# An antibody Fv against a bacterial DUF4313 protein

A tyrosine on a loop of the target, a bacterial DUF4313 domain-containing protein, sat in a cluster of nonpolar side chains from the antibody's heavy chain. Everything said here about binding comes from computed structure predictions, with nothing measured.

Target sequence: MYYELQPLRIQAGWKVEYNNFSEYDIDEHGESDIHELNEDLLRLYNEKENLIIDLGWYPAYDANGNYILELFKNNEWGSPLERIISKSKTKIVNDIEKWVCYGFLEKYL

Starting Fv: VH: QVQLVQSGAEVKKPGASVKVSCKAFGYTFTDSIMHWVRQAPGQGLEWVGWIVAKNGLTRYAQKFQGRVTMTRDTSISTAYMELSRLRSDDTAVYYCARADEILRKSGLDYWGQGTMVTVSS VL: DIQMTQSPSSVSASVGDRVTIACQASQSANDYENWYQQRPGKAPQLLIYKASTLQSGVPSRFSGSGSGTDFTLTINSLQPEDFATYYCQQLLQGIATFGGGTKLEIK

Predicted starting complex, target first:
Amino acid sequence: MYYELQPLRIQAGWKVEYNNFSEYDIDEHGESDIHELNEDLLRLYNEKENLIIDLGWYPAYDANGNYILELFKNNEWGSPLERIISKSKTKIVNDIEKWVCYGFLEKYL
Amino acid sequence: QVQLVQSGAEVKKPGASVKVSCKAFGYTFTDSIMHWVRQAPGQGLEWVGWIVAKNGLTRYAQKFQGRVTMTRDTSISTAYMELSRLRSDDTAVYYCARADEILRKSGLDYWGQGTMVTVSS
Amino acid sequence: DIQMTQSPSSVSASVGDRVTIACQASQSANDYENWYQQRPGKAPQLLIYKASTLQSGVPSRFSGSGSGTDFTLTINSLQPEDFATYYCQQLLQGIATFGGGTKLEIK
Repeated sequence: MYYELQPLRIQAGWKVEYNNFSEYDIDEHGESDIHELNEDLLRLYNEKENLIIDLGWYPAYDANGNYILELFKNNEWGSPLERIISKSKTKIVNDIEKWVCYGFLEKYL
Repeated sequence: QVQLVQSGAEVKKPGASVKVSCKAFGYTFTDSIMHWVRQAPGQGLEWVGWIVAKNGLTRYAQKFQGRVTMTRDTSISTAYMELSRLRSDDTAVYYCARADEILRKSGLDYWGQGTMVTVSS
Repeated sequence: DIQMTQSPSSVSASVGDRVTIACQASQSANDYENWYQQRPGKAPQLLIYKASTLQSGVPSRFSGSGSGTDFTLTINSLQPEDFATYYCQQLLQGIATFGGGTKLEIK
């Protein structure tokens, strides 16, 4: 089955490094298209503030996995500023749209 | 002790098919993704594809799409790669290599000994 | 598709030397980059995964660094068994991509 990209409200200043984050939702569409859920779903980069938002599903292609959404500053991959582990696509979308906003990021700037 | 043991060397004529096996020991086979990687004589490593041991989902490099089939038999912890319509430039050592599906983007931590496939007229 | 550009293609060095090998990805890999060693006639062996994590049993003279697009493998105080070919590898979007390799030869 073909899925379009998930619509996201991304603020100015963020580059999309890659986007494989489709409208597939395991809670709505079932497990037949589980190949849509891998480790490399979305990466956003803010050059001015040196921030990365990274999203994947772990373990890849496993219906019992989870989304992991992380925020990094200054390439500190071992020390994310934020980490969300959730099976809920709705929560992940909401958190991405929250994390890209200046009001949320202000405490890390 | 994790070990991957591959089937023996094969000599084939152009147009034939080859099926290489990879038997896993020392771990839970269904917790892994099995990769296949080949190396032509004197050349670098070339990824062929992978199979998820648990559910049989596959991904193939575009170069091999339509000619390669990867399967597995979970009852004997064995992965297979079949390459059809062989050409002389398919002459290579074919490796199986494990990725631990449970760890976040681990490397290919265990490799088989390799299977030499020679394609000659 | 992602490309991994590895340099140099070969290097000549002496036992005891320090060697660095570079790998550049065409797309950001975060820290999902690995290094392998292959001795002549042998299967590759994992040295480093997630850019900087040493695989169990690998000597501490090996180290990896980098993130995003630029990665390095460093070998401190080369030993005779370190003369081999080295490959970087990225796994992104379900696709594994290897660098072209670096042959490390004795001077």

HC and LC mark the binder's heavy and light chains, each numbered sequentially.

In the starting design, that tyrosine, target Tyr61, lay against HC Ile33, Trp50, Val52 and Leu57, with its backbone hydrogen-bonded to HC Asn55. Salt bridges joined HC Lys54 to target Asp62, HC Arg104 to target Asp54 and Glu70, and HC Lys105 to target Asp40. The LC reached target Tyr18, Asn20, Asp40, Arg43 and Trp77. Each design was made from and compared with the template, meaning the best sequence up to that point.

## CDR-L1 and the target's Trp77

The swap LC Asp31Met decreased predicted affinity sharply. The aspartate had only grazed target Trp77, and with methionine the Fv could not be placed reliably. So faint a contact did not explain so large a loss.

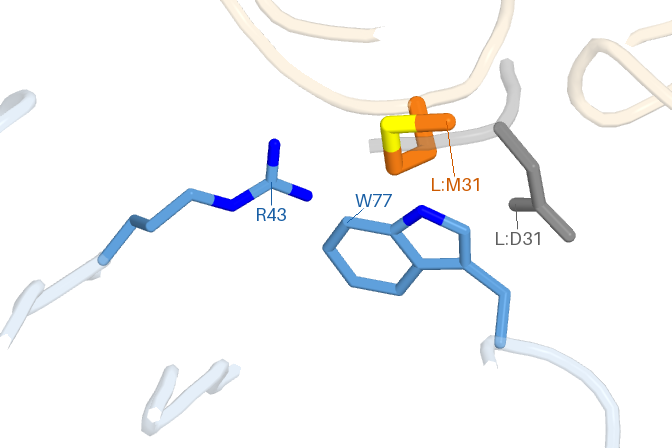
LC Asp31Met is shown with the old side chain in gray, the new one in orange, and target Arg43 and Trp77 in blue. In every panel, a dashed line is a polar contact in that particular model; a bond that most other predictions lack is treated as absent in the text.

With LC Asn30Trp, predicted affinity fell steeply. The asparagine had rested against target Trp77, while the variant gave no dependable binding geometry. An indole may have been too bulky for a space that held a small amide.

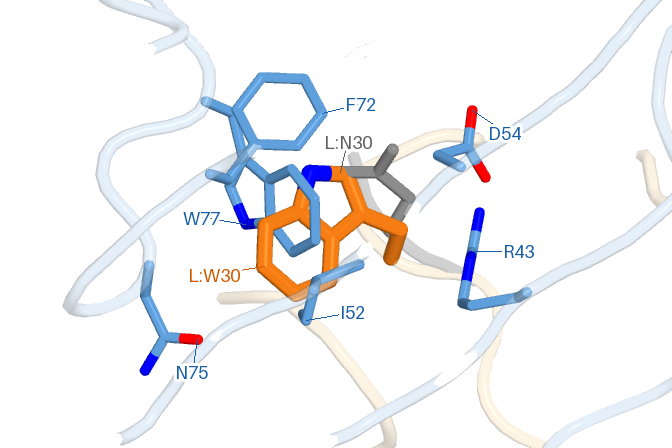
LC Asn30Trp is overlaid on the template's pose, near target Arg43, Asn75 and Trp77.

Pairing HC Lys105Gly with LC Asn30Arg brought a large decrease in predicted affinity. The lysine had bridged to target Asp40 and met target Glu39 through packing and a backbone hydrogen bond, while the asparagine had touched target Trp77. The new complex was too uncertain to interpret. Removing the salt bridge could have hurt, as could adding a positive charge near target Arg43.

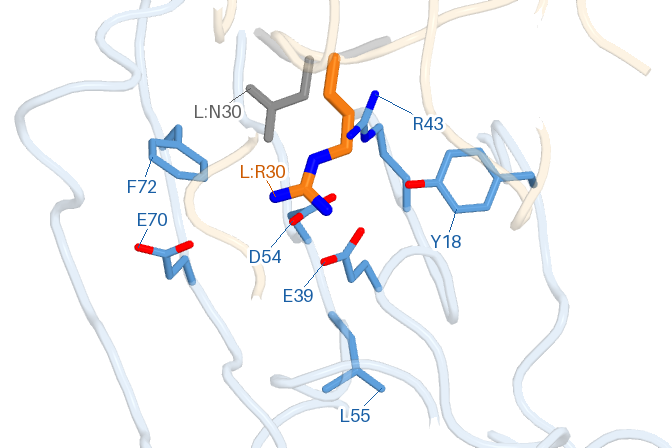
LC Asn30Arg is superimposed on the template's pose, with target Arg43, Asp54 and Glu70 among the residues drawn.

## CDR-H2 and the target's Tyr61

HC Arg59Lys lowered predicted affinity substantially. The arginine had made only glancing contact with target Tyr61, and no trustworthy pose emerged for the lysine design. The charge was conserved, and the contacts offered no explanation.

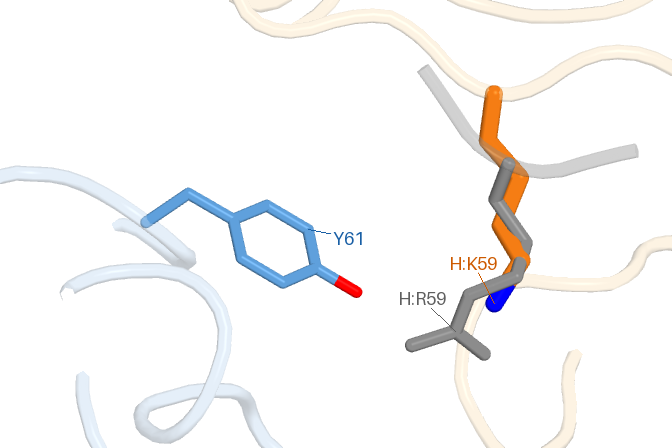
HC Arg59Lys is shown beside target Tyr61.

A design combining HC Leu57Tyr and LC Leu91Arg had far lower predicted affinity. HC Leu57 had fitted against target His35 and Tyr61, whereas LC Leu91 had just brushed target Glu39 and Asp40. The variant's placement was uncertain. Crowding at the tyrosine site and burial of a long charged side chain were both plausible, and neither swap could be singled out.

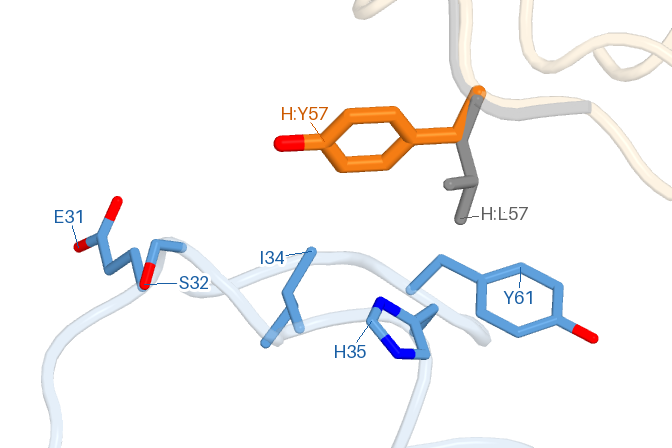
HC Leu57Tyr is laid onto the template's pose, near target Ile34, His35 and Tyr61.

## The CDR3 loops and neighboring CDR-L1

When HC Arg104Gly and LC Gln93Ile were made together, predicted affinity decreased. Besides its salt bridges, the arginine had packed against and hydrogen-bonded to target Tyr58. The glutamine had touched target Asn20 and, through its backbone, Asp40. Glycine could replace none of the arginine's side-chain contacts, but with paired swaps and no reliable pose the cause stayed open. The starting design remained the template.

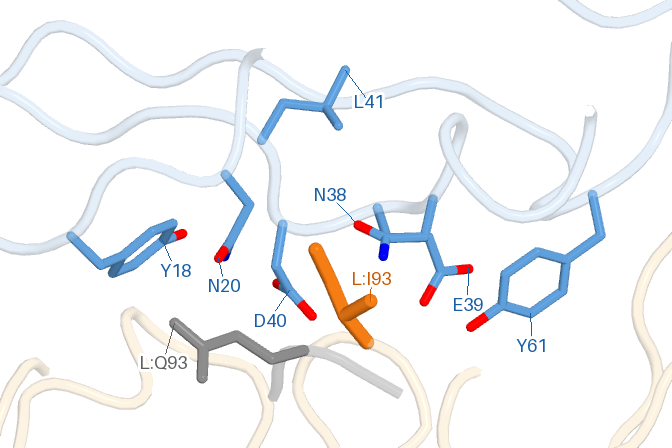
LC Gln93Ile is overlaid on the template's pose, alongside target Asn20, Asn38 and Asp40.

HC Ala99Tyr increased predicted affinity greatly. Alanine had made no consistent contact, whereas tyrosine reached target Glu39, lay against it and formed a hydrogen bond. A ring tipped with a hydroxyl seemed well suited to span the gap to a carboxylate. That apparently outweighed losing the HC Lys105 backbone bond to the same glutamate and the LC Leu92 contact with target Tyr18. This design became the template.

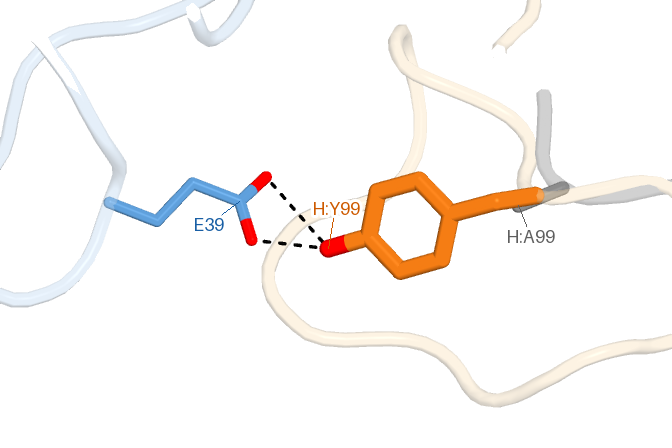
HC Ala99Tyr is drawn with target Glu39.

After HC Glu101Trp, predicted affinity dropped markedly. The glutamate had leaned on target Pro59 and hydrogen-bonded to the backbone of target Ala60. Tryptophan kept only the proline contact, suggesting that its bulk found no useful new surface on this loop.

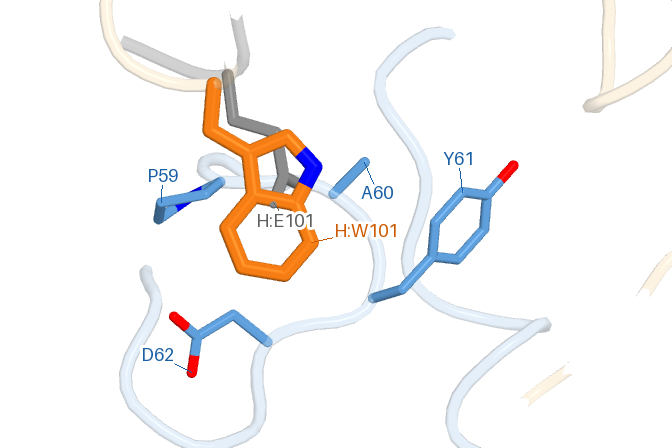
HC Glu101Trp is shown with target Pro59, Ala60, Tyr61 and Asp62.

HC Glu101Leu raised predicted affinity. Leucine exchanged the glutamate's proline contact and hydrogen bond for packing against target Ala60, and LC Gln93 gained packing against target Asp40. A medium-sized nonpolar side chain probably matched the alanine's methyl group while avoiding the cost of stripping water from a charge. The swap joined HC Tyr99 in the template.

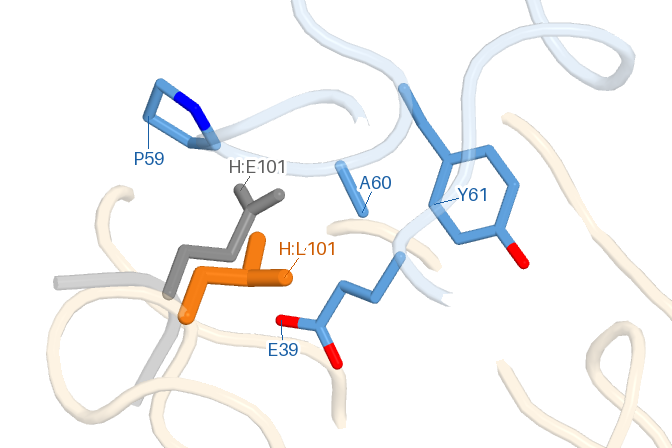
HC Glu101Leu appears with target Glu39, Pro59, Ala60 and Tyr61.

HC Leu101Phe together with LC Ser28Glu produced a steep decrease in predicted affinity. Phenylalanine touched target Pro59 as well as Ala60, and LC Tyr32 gained packing and a hydrogen bond with target Tyr18. LC Glu28, like the serine, only skimmed target Glu17. The added contacts did not account for the loss, which might have reflected an awkward ring or repulsion between the glutamates.

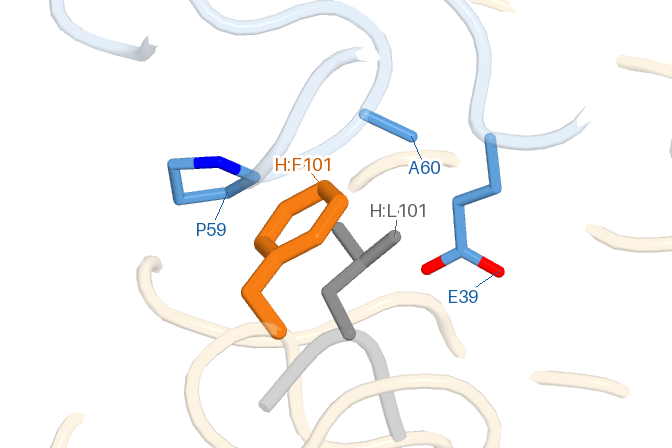
HC Leu101Phe is drawn near target Glu39, Pro59 and Ala60.

LC Asp31Met, made on the updated template, decreased predicted affinity. Here the aspartate had formed a salt bridge with target Arg43, which methionine traded for contact with target Trp77. The bridges from HC Arg104 to target Glu70 and from HC Lys105 to target Asp54 also disappeared. The new packing apparently did not repay these losses, even though HC Lys105 no longer sat near the like charge of target Arg43.

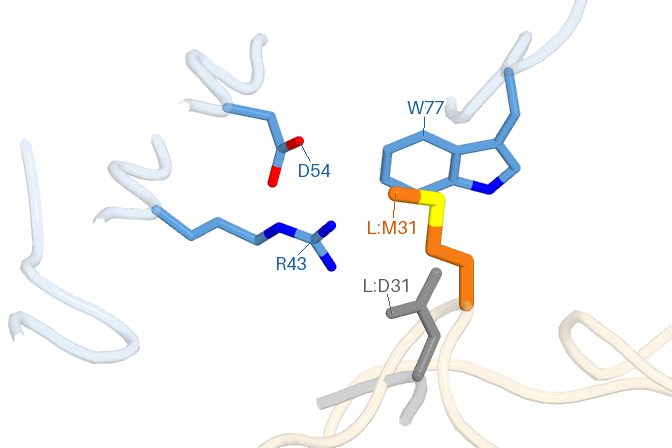
LC Asp31Met is shown with target Arg43, Asp54 and Trp77.

With HC Leu101Gly, predicted affinity went down. The packing against target Ala60 vanished, leaving a marginal contact with target Pro59. This suggested that leucine's side chain had contributed, although glycine might also have loosened the loop.

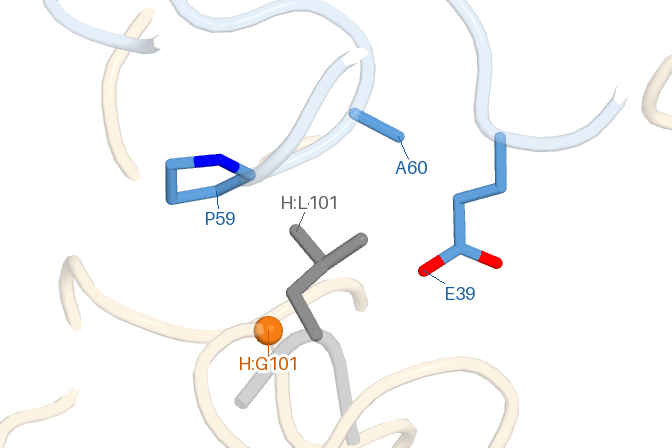
HC Leu101Gly appears beside target Glu39, Pro59 and Ala60.

The HC Leu101Arg design showed a decrease in predicted affinity. Arginine lay along target Pro59 and Asp62, formed a salt bridge with the latter, and hydrogen-bonded to the backbone of target Ala60. However, leucine's packing against that alanine was gone, and LC Gln93 lost its hydrogen bonds to target Asn38 and Asp40. The local gains seemed to come at a cost elsewhere in the interface.

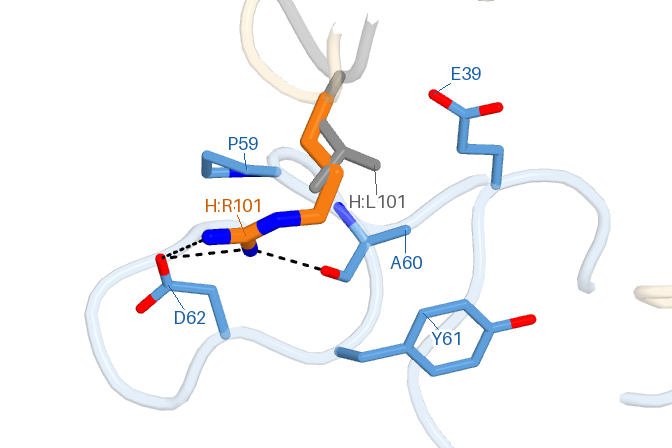
HC Leu101Arg is drawn with target residues including Pro59, Ala60 and Asp62.

## Charged and nonpolar contacts of the HC

HC Lys54Leu cut predicted affinity severely. The lysine had paired with target Asp62, directly beside Tyr61, and the leucine design could not be positioned with confidence. Leucine had no charge to offer the carboxylate, so the result suggested that this salt bridge helped secure the target's tyrosine loop.

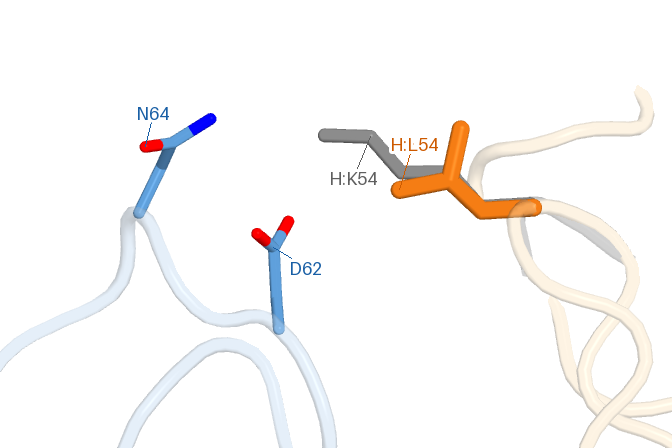
HC Lys54Leu is superimposed on the template's pose, with target Asp62 and Asn64.

Combining HC Leu57Ile with HC Arg104Gly decreased predicted affinity. Leucine had nestled against target Ile34, His35 and Tyr61, but isoleucine, which branches nearer the backbone, scarcely reached Ile34 and Tyr61. Glycine gave up the arginine's packing against target Tyr58 and its bridge to target Glu70. LC Gln93 also exchanged contacts at target Asn38 and Asp40 for a hydrogen bond to target Asn20. Both swaps thinned the interface, and their effects could not be separated.

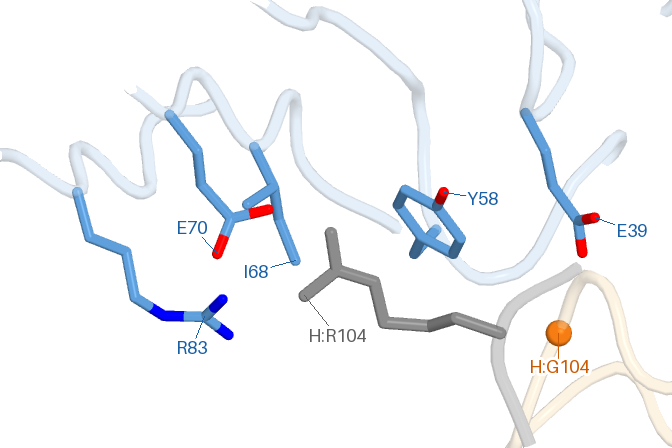
HC Arg104Gly is shown with target residues including Tyr58, Glu70 and Arg83.

## Around the target's Glu17, Glu39 and Asp40

LC Asp31Met and LC Tyr32Arg together increased predicted affinity. Methionine again replaced the bridge to target Arg43 with packing against target Trp77. LC Tyr32 had hydrogen-bonded to target Glu39 and rested on target Asp40. Arginine bonded to that glutamate's backbone, kept the packing and added a salt bridge to Asp40, despite lying near target Arg43. LC Gln27 gained a hydrogen bond to the backbone of target Glu17, and LC Asn30 engaged target Arg43 and Trp77, while the HC bridges to target Glu70 and Asp54 were lost.

Because LC Asp31Met alone had lowered predicted affinity on this same template, the gain pointed to the arginine, probably through its pairing with target Asp40. Whether it needed the methionine was untested. Both swaps entered the template.

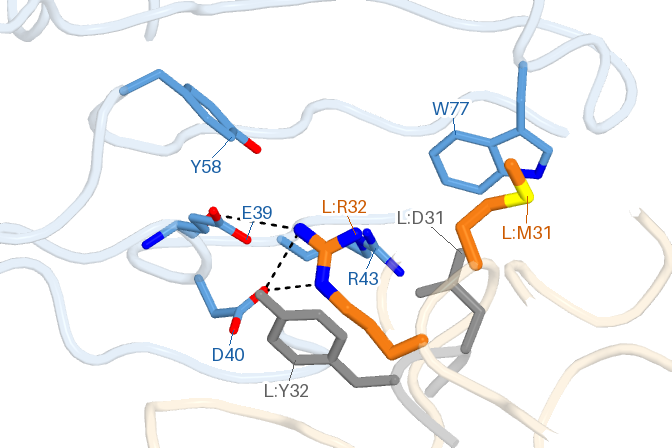
LC Tyr32Arg and LC Asp31Met are drawn with target Glu39, Asp40, Arg43, Tyr58 and Trp77.

LC Ser28Lys left predicted affinity essentially unchanged. Serine had hardly reached target Glu17 and Tyr18, whereas lysine lay against Glu17 and formed a salt bridge. An ion pair at the edge of the interface may have gained little over contact with water. The template kept its serine.

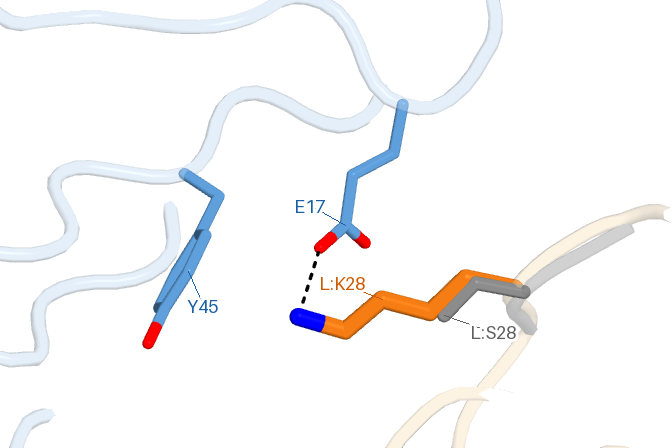
LC Ser28Lys appears with target Glu17 and Tyr45.

For HC Tyr99Arg, predicted affinity decreased. A salt bridge to target Glu39 replaced the tyrosine's hydrogen bond and packing. HC Arg104 regained its bridge to target Glu70, but HC Leu101 lost its packing against target Ala60. The ring's fit seemed to matter more here than an opposite charge, and the tyrosine stayed.

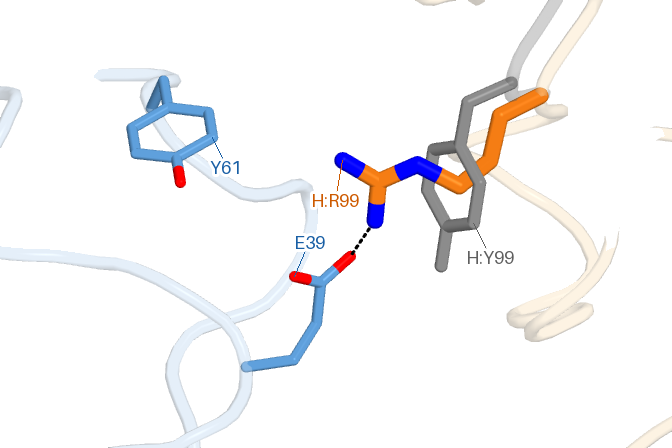
HC Tyr99Arg is shown with target Glu39 and Tyr61.

## The whole interface

The best design carried HC Ala99Tyr, HC Glu101Leu, LC Asp31Met and LC Tyr32Arg. Its predicted affinity was far above that of the starting Fv, and its interface was modelled with confidence.

Final Fv: VH: QVQLVQSGAEVKKPGASVKVSCKAFGYTFTDSIMHWVRQAPGQGLEWVGWIVAKNGLTRYAQKFQGRVTMTRDTSISTAYMELSRLRSDDTAVYYCARYDLILRKSGLDYWGQGTMVTVSS VL: DIQMTQSPSSVSASVGDRVTIACQASQSANMRENWYQQRPGKAPQLLIYKASTLQSGVPSRFSGSGSGTDFTLTINSLQPEDFATYYCQQLLQGIATFGGGTKLEIK

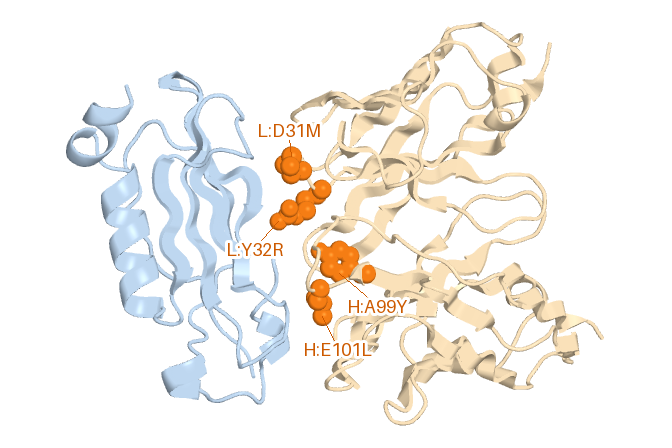
The final complex is shown with the target in pale blue, the binder in pale orange, and side chains that differ from the start as orange spheres.

The predictions favored a binder that kept target Tyr61 among nonpolar side chains at HC 33, 50, 52 and 57, with HC Asn55 bonding to its backbone and HC Lys54 pairing with target Asp62. They preferred tyrosine at HC 99 to both cover and hydrogen-bond target Glu39, and a medium-sized aliphatic residue, leucine, at HC 101 against target Ala60. On the LC, they favored arginine at position 32 facing target Asp40, with Asn30 and Met31 against target Trp77, although that methionine was unfavorable without the arginine.

The predictions argued against tryptophan, glycine or arginine at HC 101, tryptophan at LC 30, removing the charge at HC 54, and even lysine for HC Arg59. Glycine at HC 104 or 105 and replacements for HC Leu57 also looked unfavorable, though only in paired swaps. Extra salt bridges were no guarantee on this acidic surface: predicted affinity rose where the new side chains combined suitable chemistry with close packing at target Glu39, Asp40 and Ala60.